The target is a glutaredoxin from Paenibacillaceae.

Target sequence: MSSNQKVVLWSKTGCHHCAQVKSLLEANNIAYENVSVDNNDALRDVLEVKYGIRYVPVVEVGGAGKFEAWTDLDLEHLQTLVGAVKVG

Starting minibinder sequence: DPADAGLSPDVRRALRIIRRLLRMYGGGPYERRILRVLRRKARRRGLSGVQVLQEAIRRVAAMAQTQPHERRRLLALRAELIRQRRAAAAQ

Folding the sequences together gives this model.
């Protein structure tokens, strides 16, 4: 059965690195929710509260109260994380 | 509390209310960072205690939106923060 994992991408308009992340997720057929931080100080604050950062992109993977977060901007690390997330 | 240096009494009271409610409603893991963010905003913008409560409400709402597994608890926390903001505004 498919995993109960959810993927959330935190992004902003005009962000090349965010576009690279979107392309990687889509090439791997991973469904994701896009959370845009454009002109939204409250959402930037949520990243700061959760992870101590205010930049994007950020990718969250998880469900049922447990999330792994990719915040290091390292696409090779993201590729490994994406390989663990399979779309059924 | 040295973290509260330069903040008015009504802001300090708002922060104490927020800390108590975070602990009561399962927000403990986020407590330190939420309070730090709110203190920074209060100092930079010269916020009143009512305004600090309003900023907390906005952040809790945003957290509820982005964390569905905590949504019910965070919405309950938001509702209580709204009640506290109303009480503070009535002074």
């Amino acid at each position: 059965m498919s995993s109960n994992q959810k993927v959330v991408l935190w992004s902003k308009t005009g962000c090349h690195h965010c576009a690279q992340v979107k392309s990687l997720l889509e090439a791997n057929n991973i469904a994701y929710e896009n959370v845009s931080v454009d002109n939204n100080d409250a959402l930037r604050d949520v990243l700061e509260v959760k992870y101590g950062i205010r930049y994007v992109p950020v990718v969250e993977v998880g469900g049922a109260g447990k999330f792994e977060a990719w915040t290091d901007l390292d696409l090779e690390h993201l590729q490994t994380l994406v390989g663990a997330v399979k779309v059924g | 509390d040295p973290a509260d240096a330069g903040l008015s009494p009504d802001v300090r009271r708002a922060l104490r209310i927020i800390r108590r409610l975070l602990r009561m409603y399962g927000g403990g893991p986020y407590e330190r960072r939420i309070l730090r963010v709110l203190r920074r905003k209060a100092r930079r913008r010269g916020l009143s205690g009512v305004q600090v409560l309003q900023e907390a409400i906005r952040r809790v709402a945003a957290m509820a939106q982005t964390q569905p597994h905590e949504r019910r608890r965070l919405l309950a926390l938001r509702a209580e923060l709204i009640r506290q903001r109303r009480a503070a505004a009535a002074q």

All structures and binding effects here are computed estimates that only experiments could confirm.

## Step 1: A3L + Q67M

Might the A3L + Q67M variant be expected to bind the target more poorly? No; it is predicted to bind better, and it becomes the current lead.

In a binder loop, Q67 hydrogen-bonds to the target's K50; methionine gives up that bond but still rests against the lysine. The binder's Y30 now reaches K50 too, and its H69 bonds to the backbone of target G65. Binder position 3 makes no lasting contact either way, so M67 seems the likelier cause, though neither swap is tested alone.

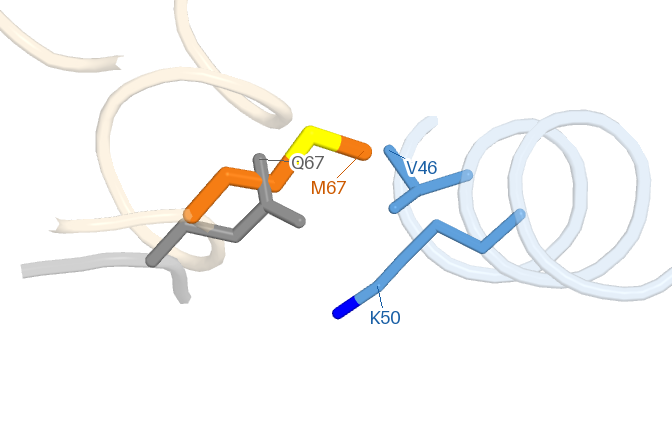
Q67M beside target V46 and K50, with the old side chain gray, the new one orange and target residues blue. Here and below, any dashes link polar atoms that lie close in one sampled model; only those that persist from model to model count as bonds in the text.

## Step 2: R33K + A62G

Is R33K + A62G an upgrade? No, it is predicted to be a severe downgrade.

The binder's R33 hydrogen-bonds to the backbone of target V49 and K50, while its A62 touches target A42. The variant has no reliable bound structure. Lysine may be a poor substitute for arginine's forked hydrogen-bonding tip, and glycine may loosen the third helix, but we cannot separate those effects.

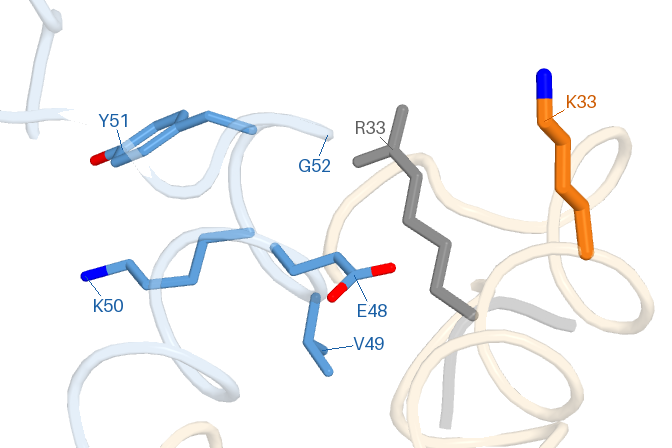
R33K laid onto the earlier design's pose, near target E48, V49, K50, Y51 and G52.

## Step 3: V37R

If the binder carried V37R, would its binding get stronger? No, it is expected to weaken sharply.

V37, on the binder's second helix, lies against target D45 and E48. Those acids might seem to invite arginine, yet the variant cannot be placed on the target with confidence. Perhaps the space is too tight for so long a side chain.

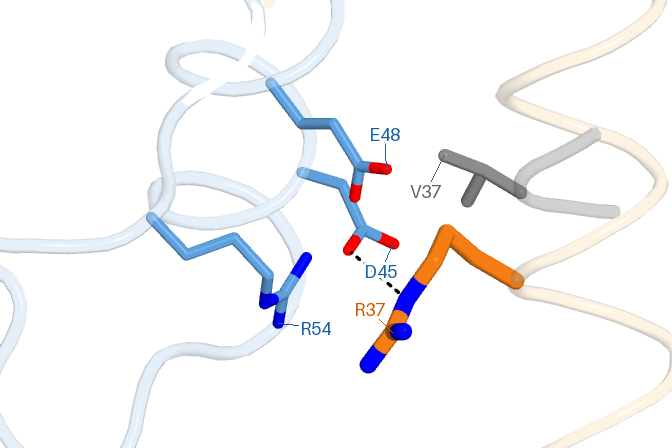
V37R with target D45, E48 and R54.

## Step 4: V37I

Would you keep the V37I variant or drop it? Keep it; predicted binding improves, and I37 joins the current lead.

Isoleucine meets the same target residues, D45 and E48, although the binder's Y30 slips off target K50. One extra carbon plausibly fills the space more snugly without arginine's length or charge.

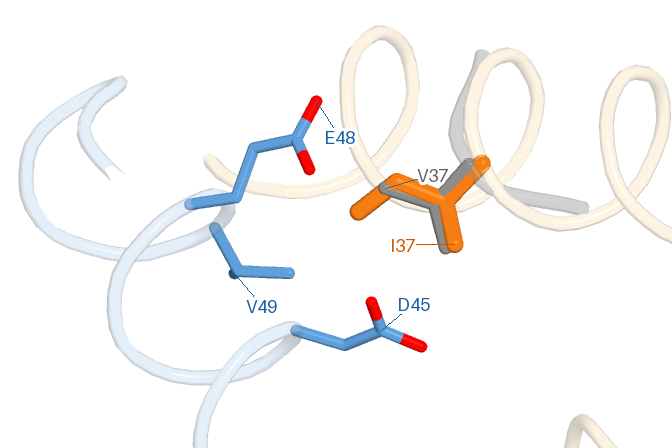
V37I with target D45, E48 and V49.

## Step 5: R45E

Might we expect poorer binding from R45E? Yes, poorer binding is expected.

R45, on the binder's second helix, forms a salt bridge with target D41. Glutamate finds no steady partner, and the bridge from binder K41 to target D45 goes too. An added negative charge probably sits badly near this acidic patch.

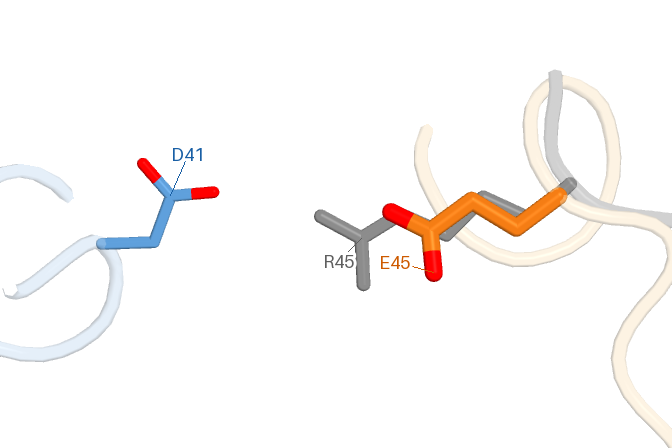
R45E with target D41.

## Step 6: H69T

Is H69T an upgrade? No, the prediction is more of a sidegrade, so H69 stays.

From the binder's fourth helix, either side chain touches G65 in a target loop. That contact apparently has no special need for histidine's ring.

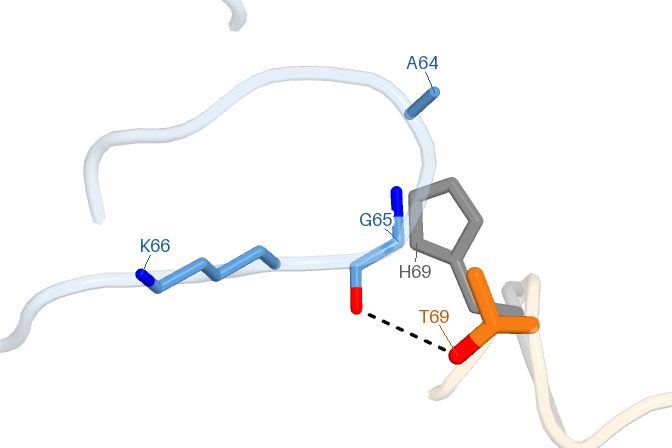
H69T with target A64, G65 and K66.

## Step 7: T66D

Would carrying T66D strengthen binding? No, modelled binding becomes much weaker.

T66, on the binder's third helix, leans on target W10, and its backbone hydrogen-bonds to target K50. With aspartate, no trustworthy bound arrangement emerges. A likely reason is the cost of taking a charged group out of water to set it beside tryptophan.

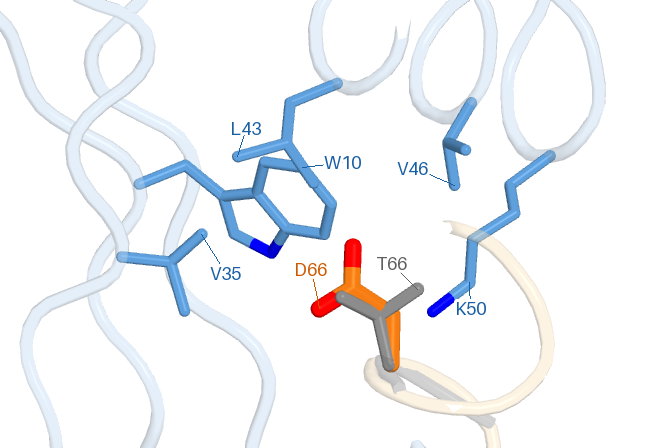
T66D laid onto the earlier design's pose, near target W10, V35, L43, V46 and K50.

## Step 8: K41E + R59Y

Would you keep K41E + R59Y or drop it? Drop it; predicted binding suffers badly.

The binder's K41 and R59 each form salt bridges with target D41 and D45. Neither replacement can do that, and where the variant would sit is uncertain. Glutamate may be repelled and tyrosine may be too bulky, but the pair does not tell us which matters more.

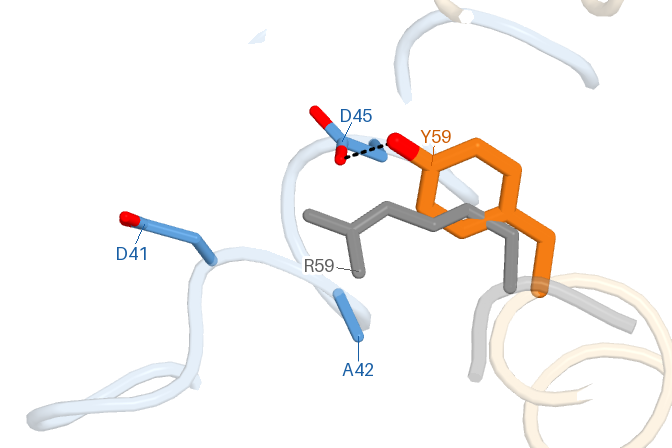
R59Y with target D41, A42 and D45.

## Step 9: R40E + R45Y

Might R40E + R45Y be expected to bind more poorly? Yes, far poorer binding is expected.

On the binder's second helix, R40 pairs with target E48, despite lying near the target's positive R54, and R45 pairs with target D41. Neither new residue holds a contact. Stripping positive charge from this helix probably spoils its match to the target's acids, though each swap's share is unknown.

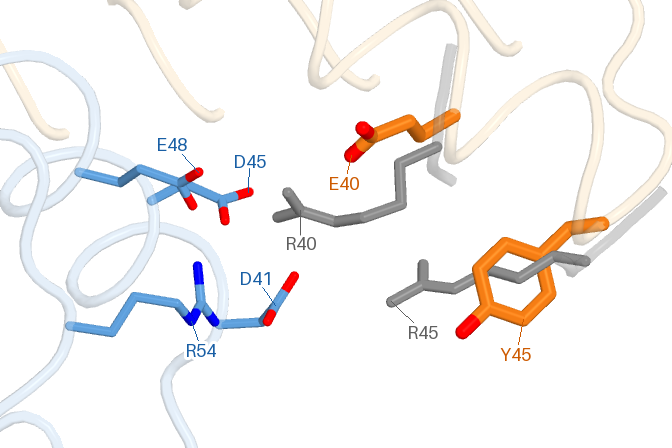
R40E + R45Y with target D41, D45, E48 and R54.

## Step 10: M63L

Does M63L count as an upgrade? No, it is a predicted downgrade.

On the binder's third helix, leucine covers target V46 and V49 as methionine does, but neighbouring binder A62 loses touch with target A42. The branched side chain may seat the helix less comfortably than flexible methionine.

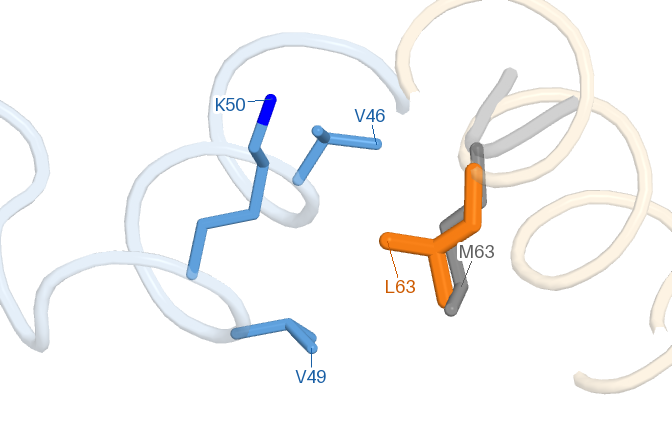
M63L with target V46, V49 and K50.

## Step 11: R59L

If the binder carried R59L, would it hold on more strongly? Yes, much more strongly by prediction, and the current lead takes up L59.

This third-helix position gives up its salt bridges to target D41 and D45 and its contact with A42. Leucine stays against D45 and also nestles against the target's V46 and V49. A compact nonpolar side chain seems worth more here than charge pairing, perhaps because binder K41 already serves both acids.

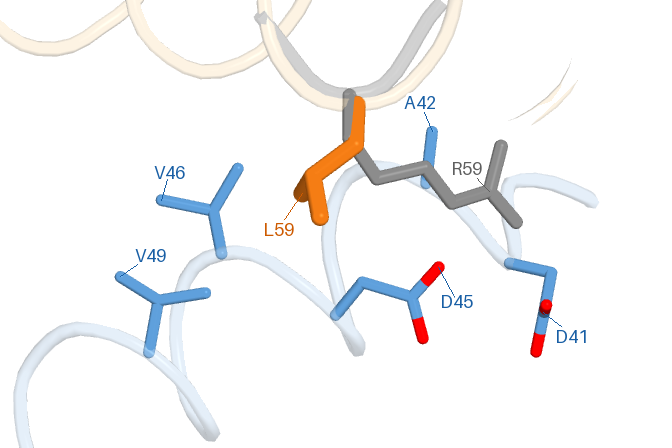
R59L with target D41, A42, D45, V46 and V49.

## Step 12: R40H

Would you keep R40H or drop it? Either way; computed binding hardly shifts, and the current lead retains R40.

Histidine loses the salt bridge to target E48, but also removes a positive charge from beside target R54. The two changes may roughly cancel.

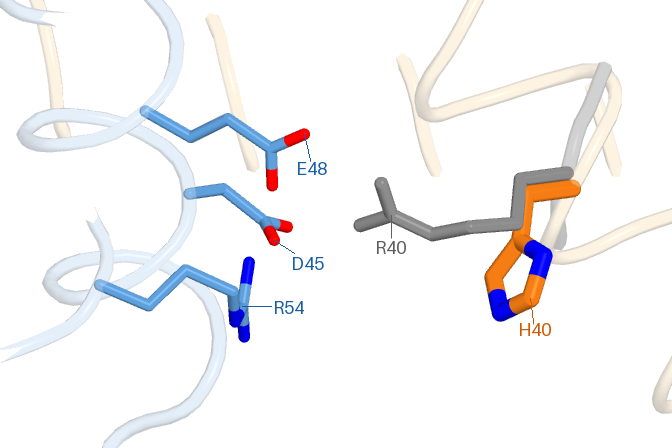
R40H with target D45, E48 and R54.

## Step 13: R58P

Should we expect R58P to bind more poorly? No; predicted binding is similar, and the swap is not carried forward.

Either residue on the binder's third helix only grazes target A42. Binder R36 gains a bridge to target E48, while binder R45 and L59 lose target D41 and V49, respectively. Proline usually strains a helix, and these contacts do not clearly explain why it is tolerated.

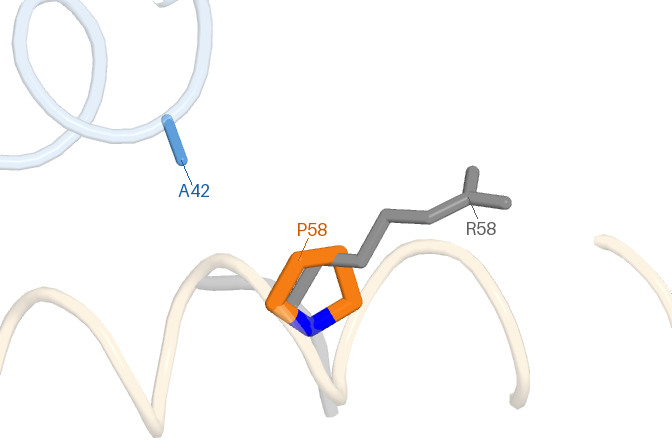
R58P with target A42.

## Step 14: I37L

Is I37L an upgrade? No, it is modelled as a sidegrade, and I37 remains.

Leucine keeps target D45 but lets go of E48. Meanwhile binder Y30 regains target K50, and binder E55 comes near the like-charged target D45. Small gains and losses may balance.

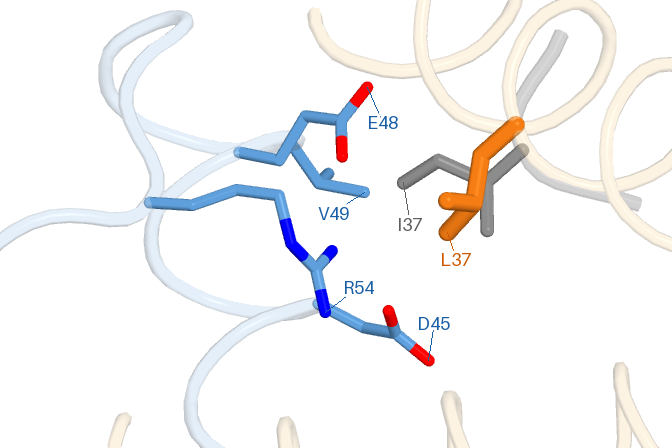
I37L with target D45, E48, V49 and R54.

## Step 15: L59F

With L59F, would binding get stronger? No, it is predicted to weaken instead.

Phenylalanine touches target D45, V46 and V49 just as leucine does, but binder M63 loses its contact with V49. The larger ring may be crowding out its neighbour.

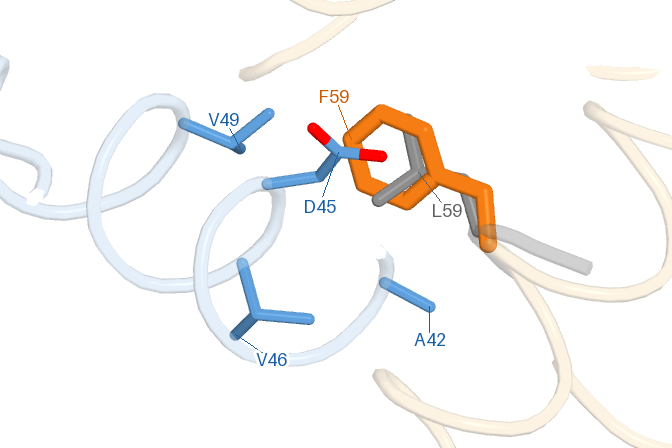
L59F with target A42, D45, V46 and V49.

## Step 16: L59I

Is L59I one to keep or to drop? Either would do; expected binding is about the same, so L59 stays.

Isoleucine holds on to target D45 but not V46 or V49, and binder E55 approaches that same aspartate. The contacts alone would suggest a loss. Leucine's advantage over arginine may therefore owe more to its moderate size and lack of charge than to reaching the valines.

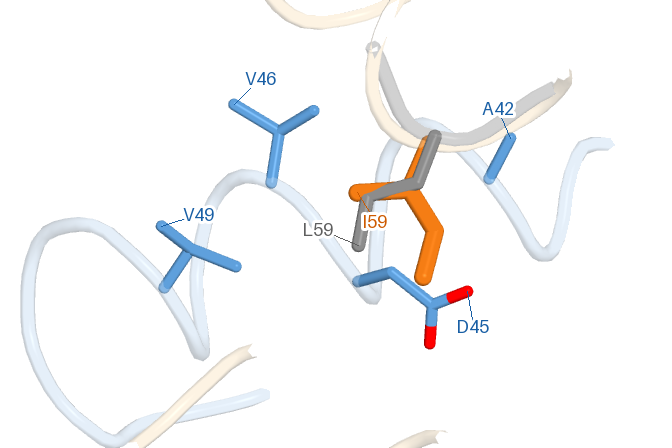
L59I with target A42, D45, V46 and V49.

## Step 17: D10E + R33N

Might D10E + R33N bind the target more poorly? Yes, that is the prediction.

Position 10, on the binder's first helix, has no stable contact before or after. At binder position 33, asparagine still touches target V49, but the backbone hydrogen bonds move from target V49 and K50 to E48 and V49. Binder R36 gains a bridge to target E48 as binder R45 loses target D41. Asparagine's shorter reach is the likelier cause, though it is not tested alone.

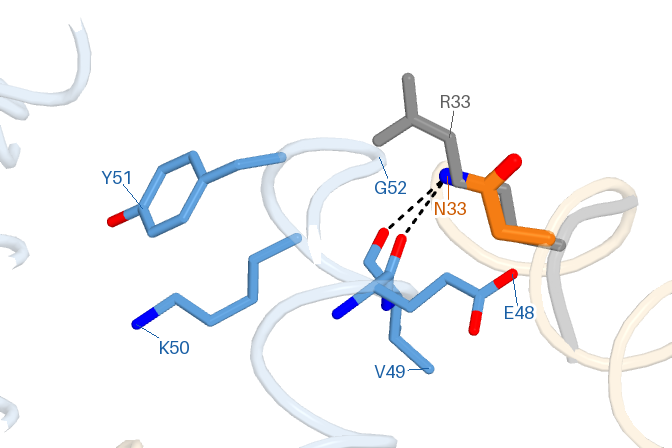
R33N with target E48, V49, K50, Y51 and G52.

## What does this target want?

The best design carries A3L + V37I + R59L + Q67M. It is predicted to bind far better than the starting design, with a confidently modelled interface.

Final sequence: DPLDAGLSPDVRRALRIIRRLLRMYGGGPYERRILRILRRKARRRGLSGVQVLQEAIRLVAAMAQTMPHERRRLLALRAELIRQRRAAAAQ

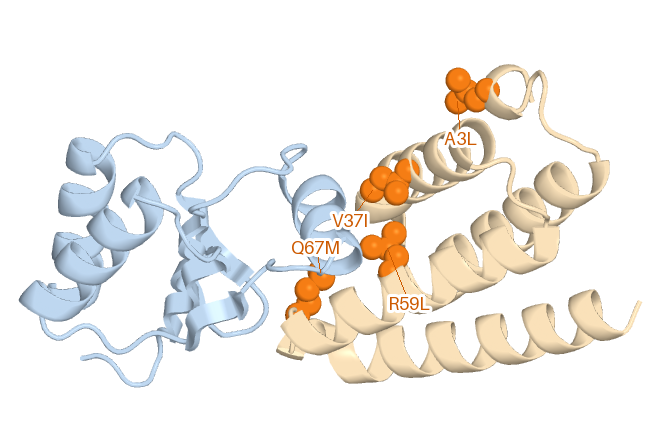
The final complex, with the target pale blue, the binder pale orange and side chains that differ from the start as orange spheres.

The predictions favor nonpolar cover for the target helix that carries V46 and V49, supplied by the binder's Y30, I34, I37, L59 and M63. Leucine or isoleucine suits binder positions 37 and 59, while methionine beats leucine at 63. Nearby, they favor T66 against target W10 and, less certainly, M67 against target K50.

Around that centre, they favor R33 reaching the target's backbone, and positive K41 and R45 facing the target's D41 and D45 patch, although the evidence for R33 and K41 comes from paired swaps. Binder positions 40, 58 and 69 each tolerate the single swap tried.

What they discourage is an acid at binder position 45 or 66, an aromatic ring at 59, and arginine at 37 or 59. Even beside the target's acids, those two positions are predicted to do best with a medium-sized nonpolar side chain.